The target was a BRA-3-like lectin from the goose barnacle Pollicipes pollicipes, and the sequence used may represent one domain of the protein.

Target sequence: MVWVASLLACLALPLATADAPTCPPGWTLLPTVGAGVVIGTCYYESDYESNWVSAKRTCEQFVHPEDPTIKGALASVHSLYENAFIFDNVTNSRNAWLGLNQRQNVGDWVWDDDTRVNFEFWLAGYPKADDGLDCVSQASPLQSRCGEWVNADCTTNVHFACEMAAKTA

The starting design was a helical minibinder of 74 residues: MRLSAGITPEEFREILAEFEEFVARIWRRMGFEEKRKVYRMLAALYGVLVEALRSGRPRISYEEIDRAFDEVLR

Predicted starting complex, target first:
């Protein structure tokens, strides 16, 4: 094992896996790079269905085992690729709660993790203006084609996606 | 002899971000099959980025990018 790593090093491998960001067991890493530093986000999908409030609480109970200051939240989505990654690699295209909601003020969509809403991927005809549809899921292929978003009653039971920051070395 | 052929992961990420912004501007005008092809293309291209980052490679070859395009366009 050590000798195999040494042979690969002789083939010229710079950044080395020693600096790779890490996720808790069972979570899925999405790495990226910015300003020359490899960083990432970890995602988890529930293997059961829940209402939005219970899903939020569940996500918030997760803590990174290597850094207890890193806590979970319902996933926020900030790009088409993040949406695609969650849809295809995390939830396996199941209907899943995201952190987007208007529970505090109708008409004011916010991420539950307080990140800026800088990307939207609504299904055609959404968000619906009907009362009580205050939580957002990434819709399954029964309803969407590319994991577009729908608003729904927050008491509906669907799967959910959590996120946390990947721990850097 | 041959100079480095390819781009860094950071350069590629920047190009992909520009592509995403372009797609976002035209998304509503695209037909269903066009949306599916673009979504699959994006996933394949980011897959190249993710693999390079996991492997610690300093450059992504243009051949890798071309292969990702070819697999989606089949």
């Amino acid at each position: 094992m050590v000798w195999v790593a040494s042979l690969l090093a002789c083939l010229a491998l710079p950044l080395a896996t020693a600096d790779a960001p890490t996720c808790p067991p069972g979570w899925t890493l999405l790495p990226t790079v910015g300003a020359g530093v490899v960083i990432g986000t970890c995602y988890y999908e529930s293997d059961y269905e829940s209402n939005w409030v219970s899903a939020k609480r569940t996500c918030e109970q997760f803590v990174h085992p290597e850094d207890p200051t890193i806590k979970g939240a319902l996933a926020s989505v900030h790009s088409l690729y993040e949406n695609a990654f969650i849809f295809d690699n995390v939830t396996n295209s199941r209907n899943a709660w995201l952190g987007l909601n208007q529970r505090q003020n109708v008409g004011d969509w916010v991420w539950d993790d307080d990140t800026r809403v800088n990307f939207e991927f609504w299904l055609a005809g959404y968000p619906k203006a009907d009362d009580g549809l205050d939580c957002v899921s990434q819709a399954s292929p029964l309803q969407s084609r590319c994991g577009e978003w729908v608003n729904a009653d927050c008491t509906t039971n669907v799967h959910f996606a959590c996120e946390m920051a990947a721990k850097t070395a | 002899m041959r100079l480095s052929a390819g781009i860094t992961p950071e350069e590629f990420r920047e190009i992909l971000a520009e592509f995403e912004e372009f797609v976002a501007r035209i998304w509503r005008r695209m037909g269903f099959e066009e949306k599916r092809k673009v979504y699959r293309m994006l996933a394949a291209l980011y897959g190249v980025l993710v693999e390079a980052l996991r492997s610690g490679r300093p450059r992504i070859s243009y051949e890798e990018i071309d292969r990702a395009f070819d697999e989606v366009l089949r």

The site on the target included a hydrophobic stretch from Pro31 to Val38, a helix bearing Leu80, Tyr81, Ala84 and Asp88, and loops carrying Phe121, Arg145, Cys146 and Glu148. The binder met it with its first two helices. All structures were generated by a model and all effects on binding were predicted by scoring them, so nothing was measured. Each variant was made from, and compared with, the incumbent, the best design up to that point.

The first variant swapped binder Glu10 to His, Tyr39 to Met and Pro58 to Phe, and it was inferior by the score. Glu10 in helix 1 had hydrogen-bonded to the backbone of target Ala35 and Gly36. Tyr39 in helix 2 had bonded to the backbone of target Ala84 and rested against Cys146, while Pro58 lay in a loop without lasting contact. The variant could not be placed reliably on the target. Lost hydrogen bonds were a plausible cause, but no single swap could be blamed.

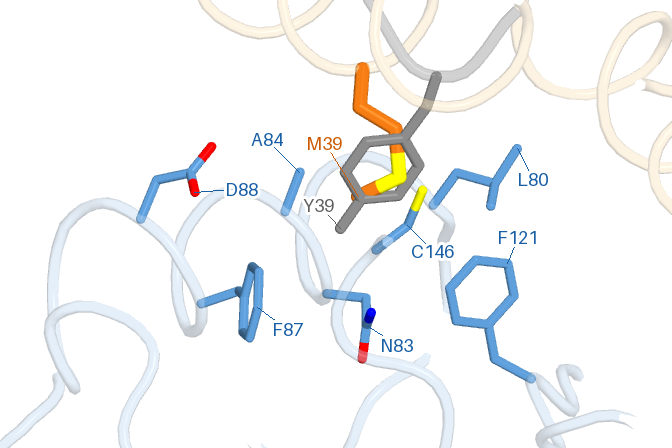
Binder Tyr39 to Met is shown with the old side chain in gray, the new one in orange and target residues, including Leu80, Ala84 and Cys146, in blue. Throughout, dashed lines are the polar contacts of just the one model drawn; only those that persist from model to model count as bonds in the text.

Swapping Phe32 to Trp in helix 2 left the score about level. The larger ring kept the contact with target Arg145 and reached Glu148, but binder Arg36 now lay close to that same arginine. Repulsion between the positive charges may have offset the added contact, and the swap was not kept.

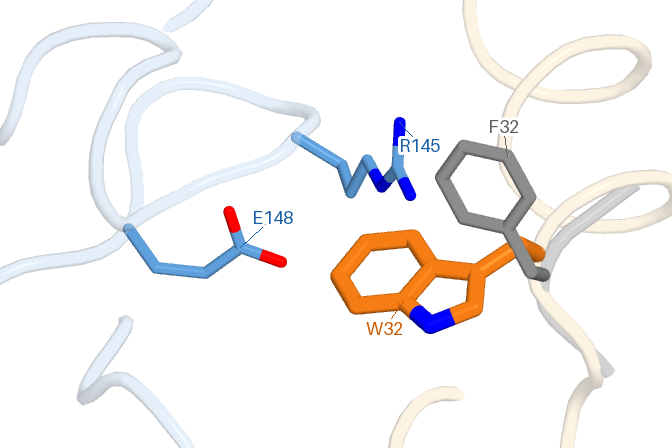
Binder Phe32 to Trp is shown with target Arg145 and Glu148.

Ala44 to Leu, also in helix 2, was far superior by the score and became the incumbent. Neither side chain held a contact with the target, but the binder shifted. Its Phe32 and Lys35 gained contacts with target Cys146, and its Arg36 formed a salt bridge with target Asp88, while its Glu10 and Arg13 gave up their hydrogen bonds to the target backbone. The benefit appeared indirect, perhaps because the bulkier leucine altered how the binder's helices fitted together.

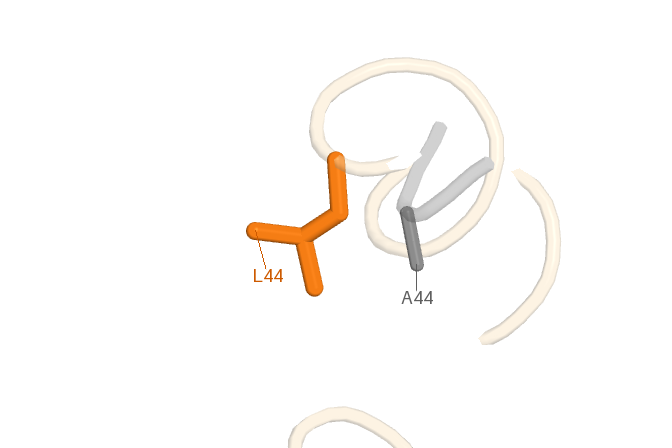
Binder Ala44 to Leu is shown, with no target residue near enough to be drawn.

With Glu20 changed to Gln in helix 1, the design was far inferior by the score. The glutamate had hydrogen-bonded to the backbone of target Leu80 and Tyr81, and without it the model found no dependable pose. Those residues begin a helix, where exposed backbone NH groups generally favor a negative charge. Glutamine has nearly the same shape but is neutral, which suggested that the charge mattered.

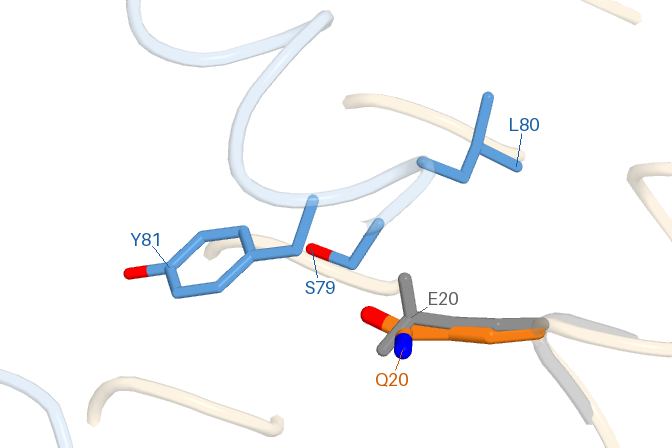
Binder Glu20 to Gln is laid onto the earlier pose beside target Ser79, Leu80 and Tyr81.

A variant combining Tyr39 to Ile, Tyr46 to Phe and Arg57 to His was far inferior by the score. In the incumbent, Tyr39 lay against target Leu80, Ala84 and Cys146 and hydrogen-bonded to Asn83 and the Cys146 backbone. Binder Tyr46 leaned on target Tyr81, and the loop residue Arg57 had no regular partner. The variant's placement was uncertain. Isoleucine lacks both the reach and the hydroxyl of tyrosine, making position 39 a likely but unproven source of the loss.

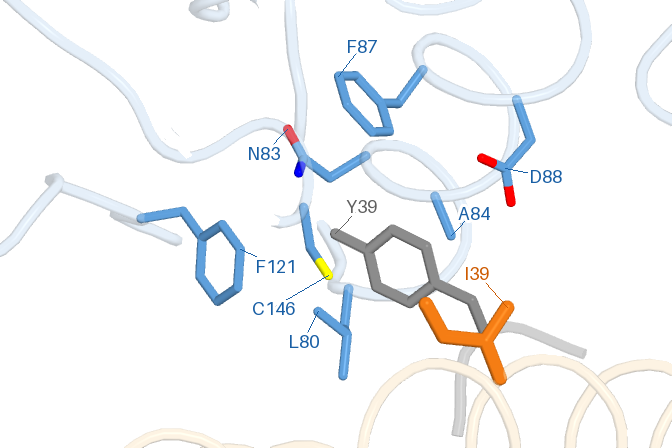
Binder Tyr39 to Ile is overlaid on the earlier pose among target residues including Leu80, Asn83, Ala84 and Cys146.

Leu49 to Met in helix 2 was superior by the score and was carried forward. Both side chains touched target Val33, but the pose adjusted so that binder Val50 also reached target Thr32 and binder Leu53 reached target Val37 and Val38. The flexible, unbranched methionine may have let this end of the helix settle more closely on the hydrophobic stretch.

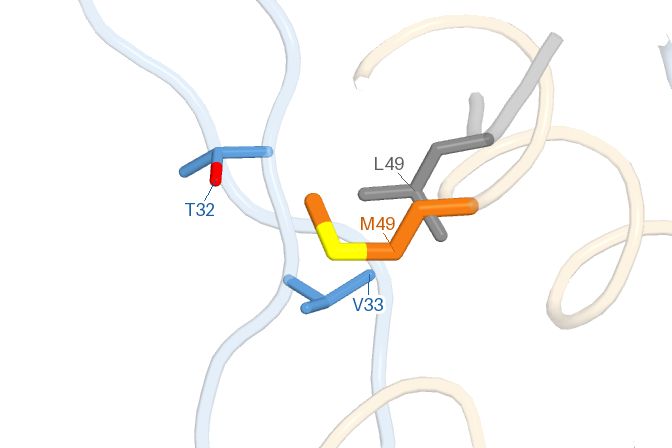
Binder Leu49 to Met is shown with target Thr32 and Val33.

Glu20 to Gln, repeated on the new incumbent, was far inferior by the score. Replacing the carboxylate that held the backbone of target Leu80 and Tyr81 again left no reliable pose. The added packing along helix 2 evidently could not compensate.

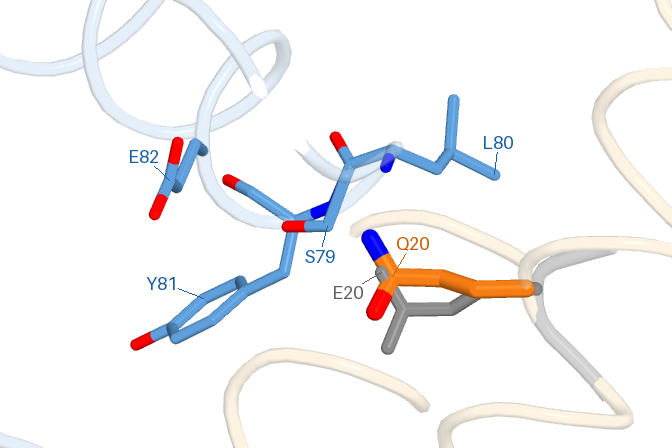
Binder Glu20 to Gln is superimposed on the earlier pose with target Ser79, Leu80, Tyr81 and Glu82.

When Glu20 to Gln was joined by Val50 to Ile and Leu53 to Val, the result was far inferior by the score. Here the glutamine retained both backbone hydrogen bonds in a shifted pose. However, Ile50 lost target Val38, and the shorter Val53 lost target Gly36 and Val37. Binder Arg28 also left target Ala124, and the salt bridge to target Asp88 broke. The hydrogen bonds at position 20 were thus not sufficient, although the cost could not be divided among the swaps.

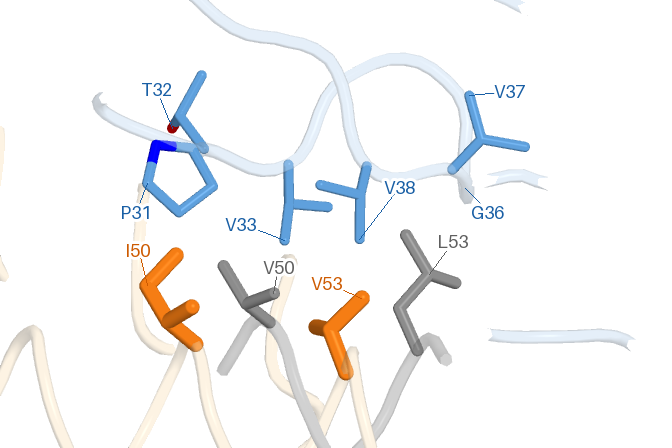
Binder Leu53 to Val and Val50 to Ile are shown with target Pro31 to Val33 and Gly36 to Val38.

Phe32 to Tyr was about equal to the incumbent by the score and was not adopted. The ring still lay against target Arg145 and Cys146, and its hydroxyl found no new partner. Elsewhere, binder Pro9 met target Val33 without evident benefit.

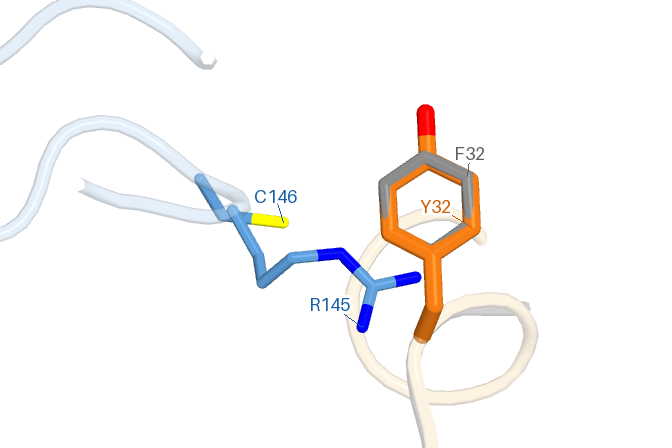
Binder Phe32 to Tyr is shown beside target Arg145 and Cys146.

Changing Ser55 to Glu at the end of helix 2 made no appreciable difference to the score. Neither residue engaged the target consistently, so the added charge probably had little to act on. Serine was retained.

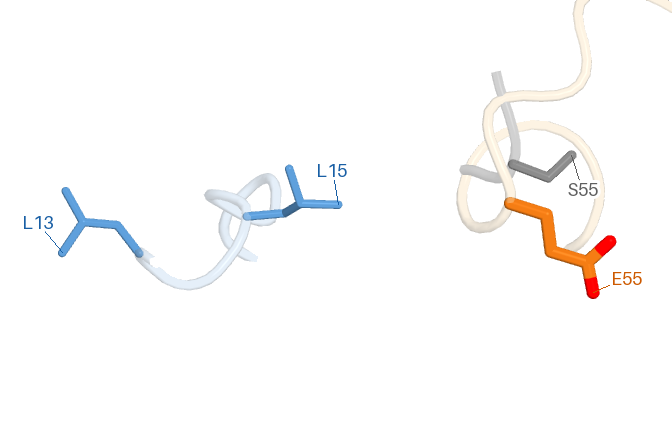
Binder Ser55 to Glu is shown with target Leu13 and Leu15.

Arg36 to Lys in helix 2 proved far inferior by the score. Although the positive charge was conserved, the salt bridge with target Asp88 disappeared and lysine found no other stable contact. Arginine reaches farther and can offer a carboxylate two hydrogen bonds from its flat guanidinium group, a geometry this position seemed to need.

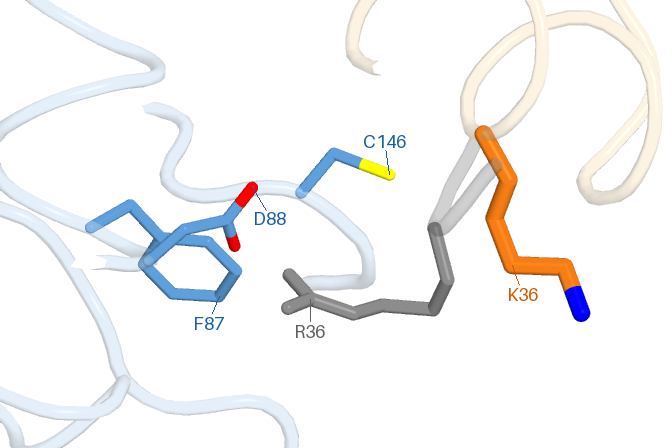
Binder Arg36 to Lys is shown with target Phe87, Asp88 and Cys146.

The variant with Phe22 swapped to Tyr in helix 1 roughly matched the incumbent by the score and did not replace it. Neither ring made lasting contact with the target, consistent with the added hydroxyl having little effect.

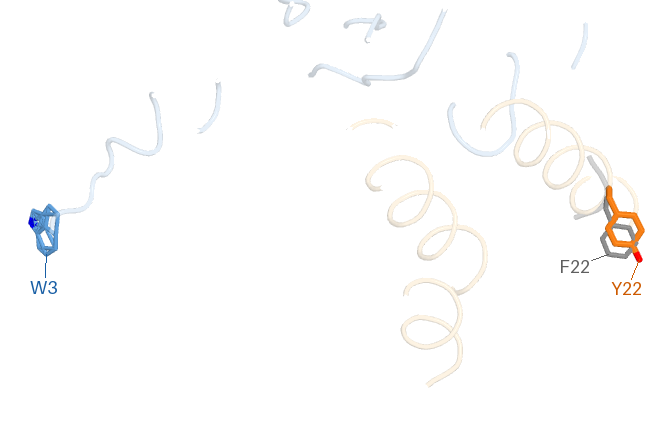
Binder Phe22 to Tyr is shown with target Trp3.

Glu10 to Arg was far inferior by the score. The glutamate only grazed target Val33 and Ala35 in the incumbent, yet the variant could not be positioned with confidence. Such light contacts did not explain so large a loss, though a long, positive side chain may have been poorly accommodated there.

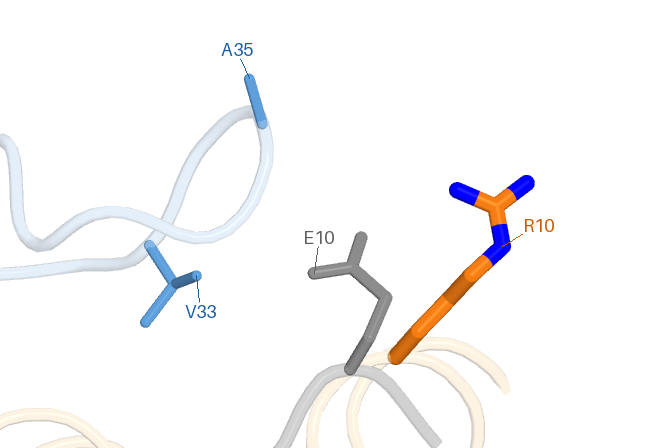
Binder Glu10 to Arg is shown near target Val33 and Ala35.

Together, Glu20 to Gln, Phe32 to Tyr and Met49 back to Leu gave a design far inferior by the score. The replaced residues had engaged target Leu80 and Tyr81, Arg145 and Cys146, and Val33, respectively, and no convincing pose remained. Since Tyr32 alone had been neutral, the loss probably reflected Gln20, perhaps compounded by removal of the methionine.

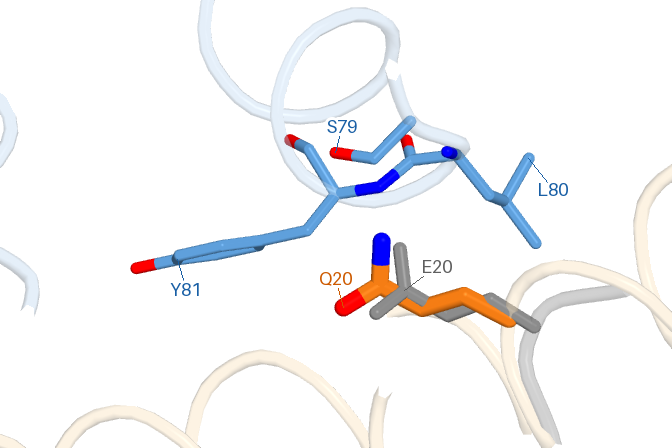
Binder Glu20 to Gln is placed on the earlier pose next to target Ser79, Leu80 and Tyr81.

Ala43 to Val, Tyr46 to Phe and Ser55 to Gly, all in helix 2, were jointly far inferior by the score. Ala43 had just brushed target Tyr81, Tyr46 had rested against it, and Ser55 had no steady partner. The model could not settle on a placement. Crowding by valine, loss of the tyrosine hydroxyl and loosening of the helix by glycine were all possible causes.

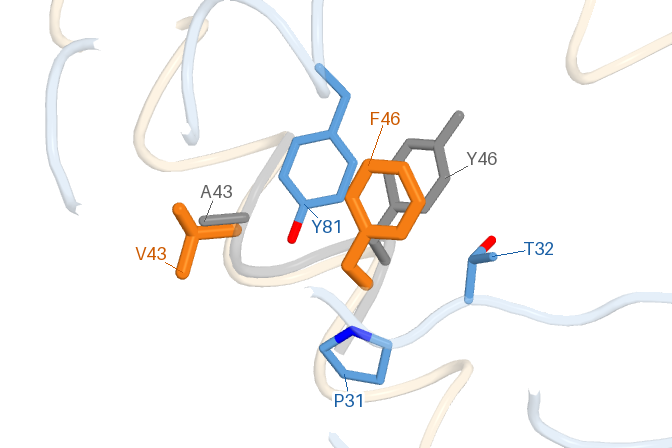
Binder Tyr46 to Phe and Ala43 to Val are laid onto the earlier pose with target Pro31, Thr32 and Tyr81.

Swapping Val50 to Ala made the design far inferior by the score. Valine had nestled against target Pro31, Thr32 and Val38, and the variant had no well-defined pose. Alanine was presumably too small to fill this largely nonpolar space.

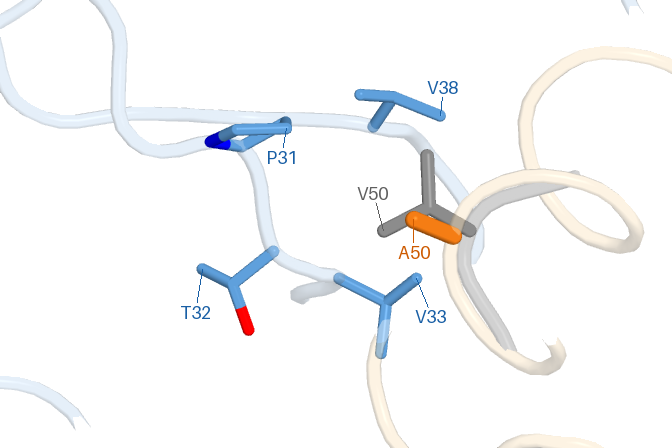
Binder Val50 to Ala is overlaid on the earlier pose with target Pro31, Thr32, Val33 and Val38.

The combination of Ala24 to Val, Glu64 to Asp and Phe69 to Met was superior by the score and became the incumbent. In helix 1, Ala24 had scarcely reached target Phe119, whereas valine fitted against target Leu80 and Phe121. The pose shifted, bringing binder Pro9 onto target Val33. Positions 64 and 69 in helix 3 had no persistent target contact before or after. The new hydrophobic packing was the simplest explanation, but Val24 was never tested alone.

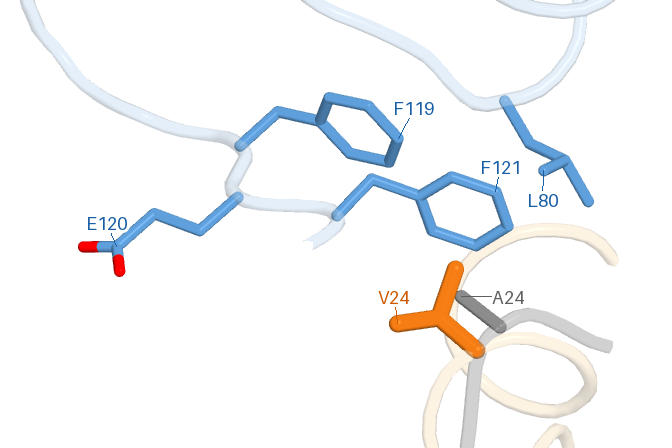
Binder Ala24 to Val is shown with target Leu80, Phe119, Glu120 and Phe121.

Phe22 to Glu, Val50 to Ile and Arg54 to Ala together left the score essentially unchanged and were not kept. Isoleucine preserved the contacts with target Pro31, Thr32 and Val38, suggesting room for a slightly larger branched residue. Binder position 22 stayed out of steady contact and position 54 remained marginal, while Pro9 slipped off target Val33.

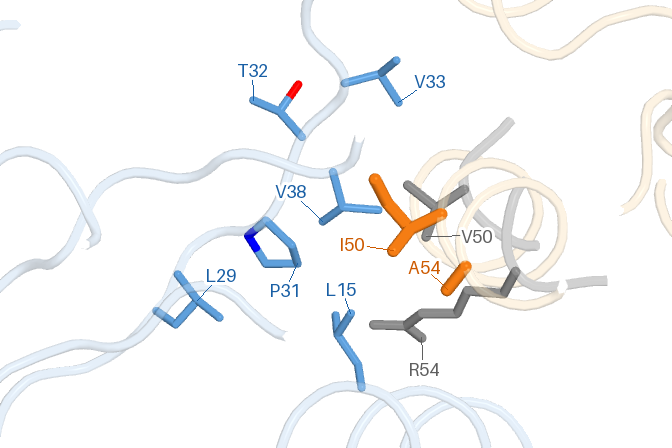
Binder Val50 to Ile and Arg54 to Ala are shown with target residues including Leu29, Pro31, Thr32 and Val38.

The best design overall carried Ala24 to Val, Ala44 to Leu, Leu49 to Met, Glu64 to Asp and Phe69 to Met. It was far superior to the start by the score, and its interface was predicted with confidence.

Final sequence: MRLSAGITPEEFREILAEFEEFVVRIWRRMGFEEKRKVYRMLALLYGVMVEALRSGRPRISYEDIDRAMDEVLR

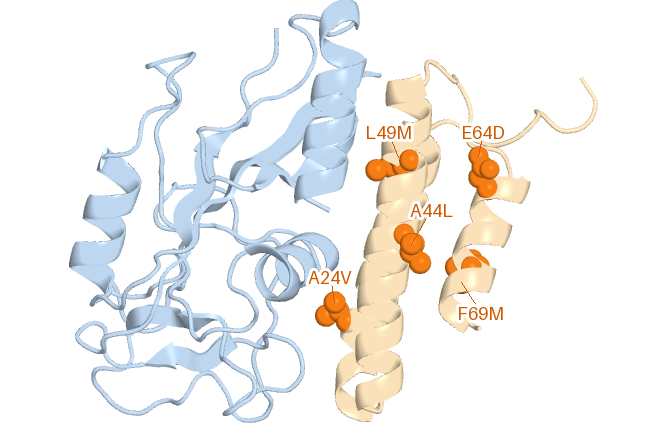
The whole final complex is shown with the target in pale blue, the binder in pale orange and the side chains that differ from the start as orange spheres.

The predictions favored a binder with two specific charged anchors: glutamate at position 20 for the backbone of target Leu80 and Tyr81, and arginine at 36 for target Asp88. Around them, binder Val23, Val24, Trp27, Tyr39 and Leu42 covered target Leu80, with Trp27 and Tyr39 adding hydrogen bonds, and binder Tyr46 met target Tyr81. The target's hydrophobic stretch was best served by methionine at binder position 49, valine or possibly isoleucine at 50, and leucine at 53, while binder Glu10 and Arg13 once more bonded to its backbone in the final model. Leucine at 44 helped without direct contact, and all three aromatic residues tried at 32 served about equally. The predictions argued against glutamine at 20, lysine at 36, arginine at 10 and alanine at 50 and, less certainly because they were changed only in combination, against replacing the tyrosines at 39 and 46 or shortening Leu53.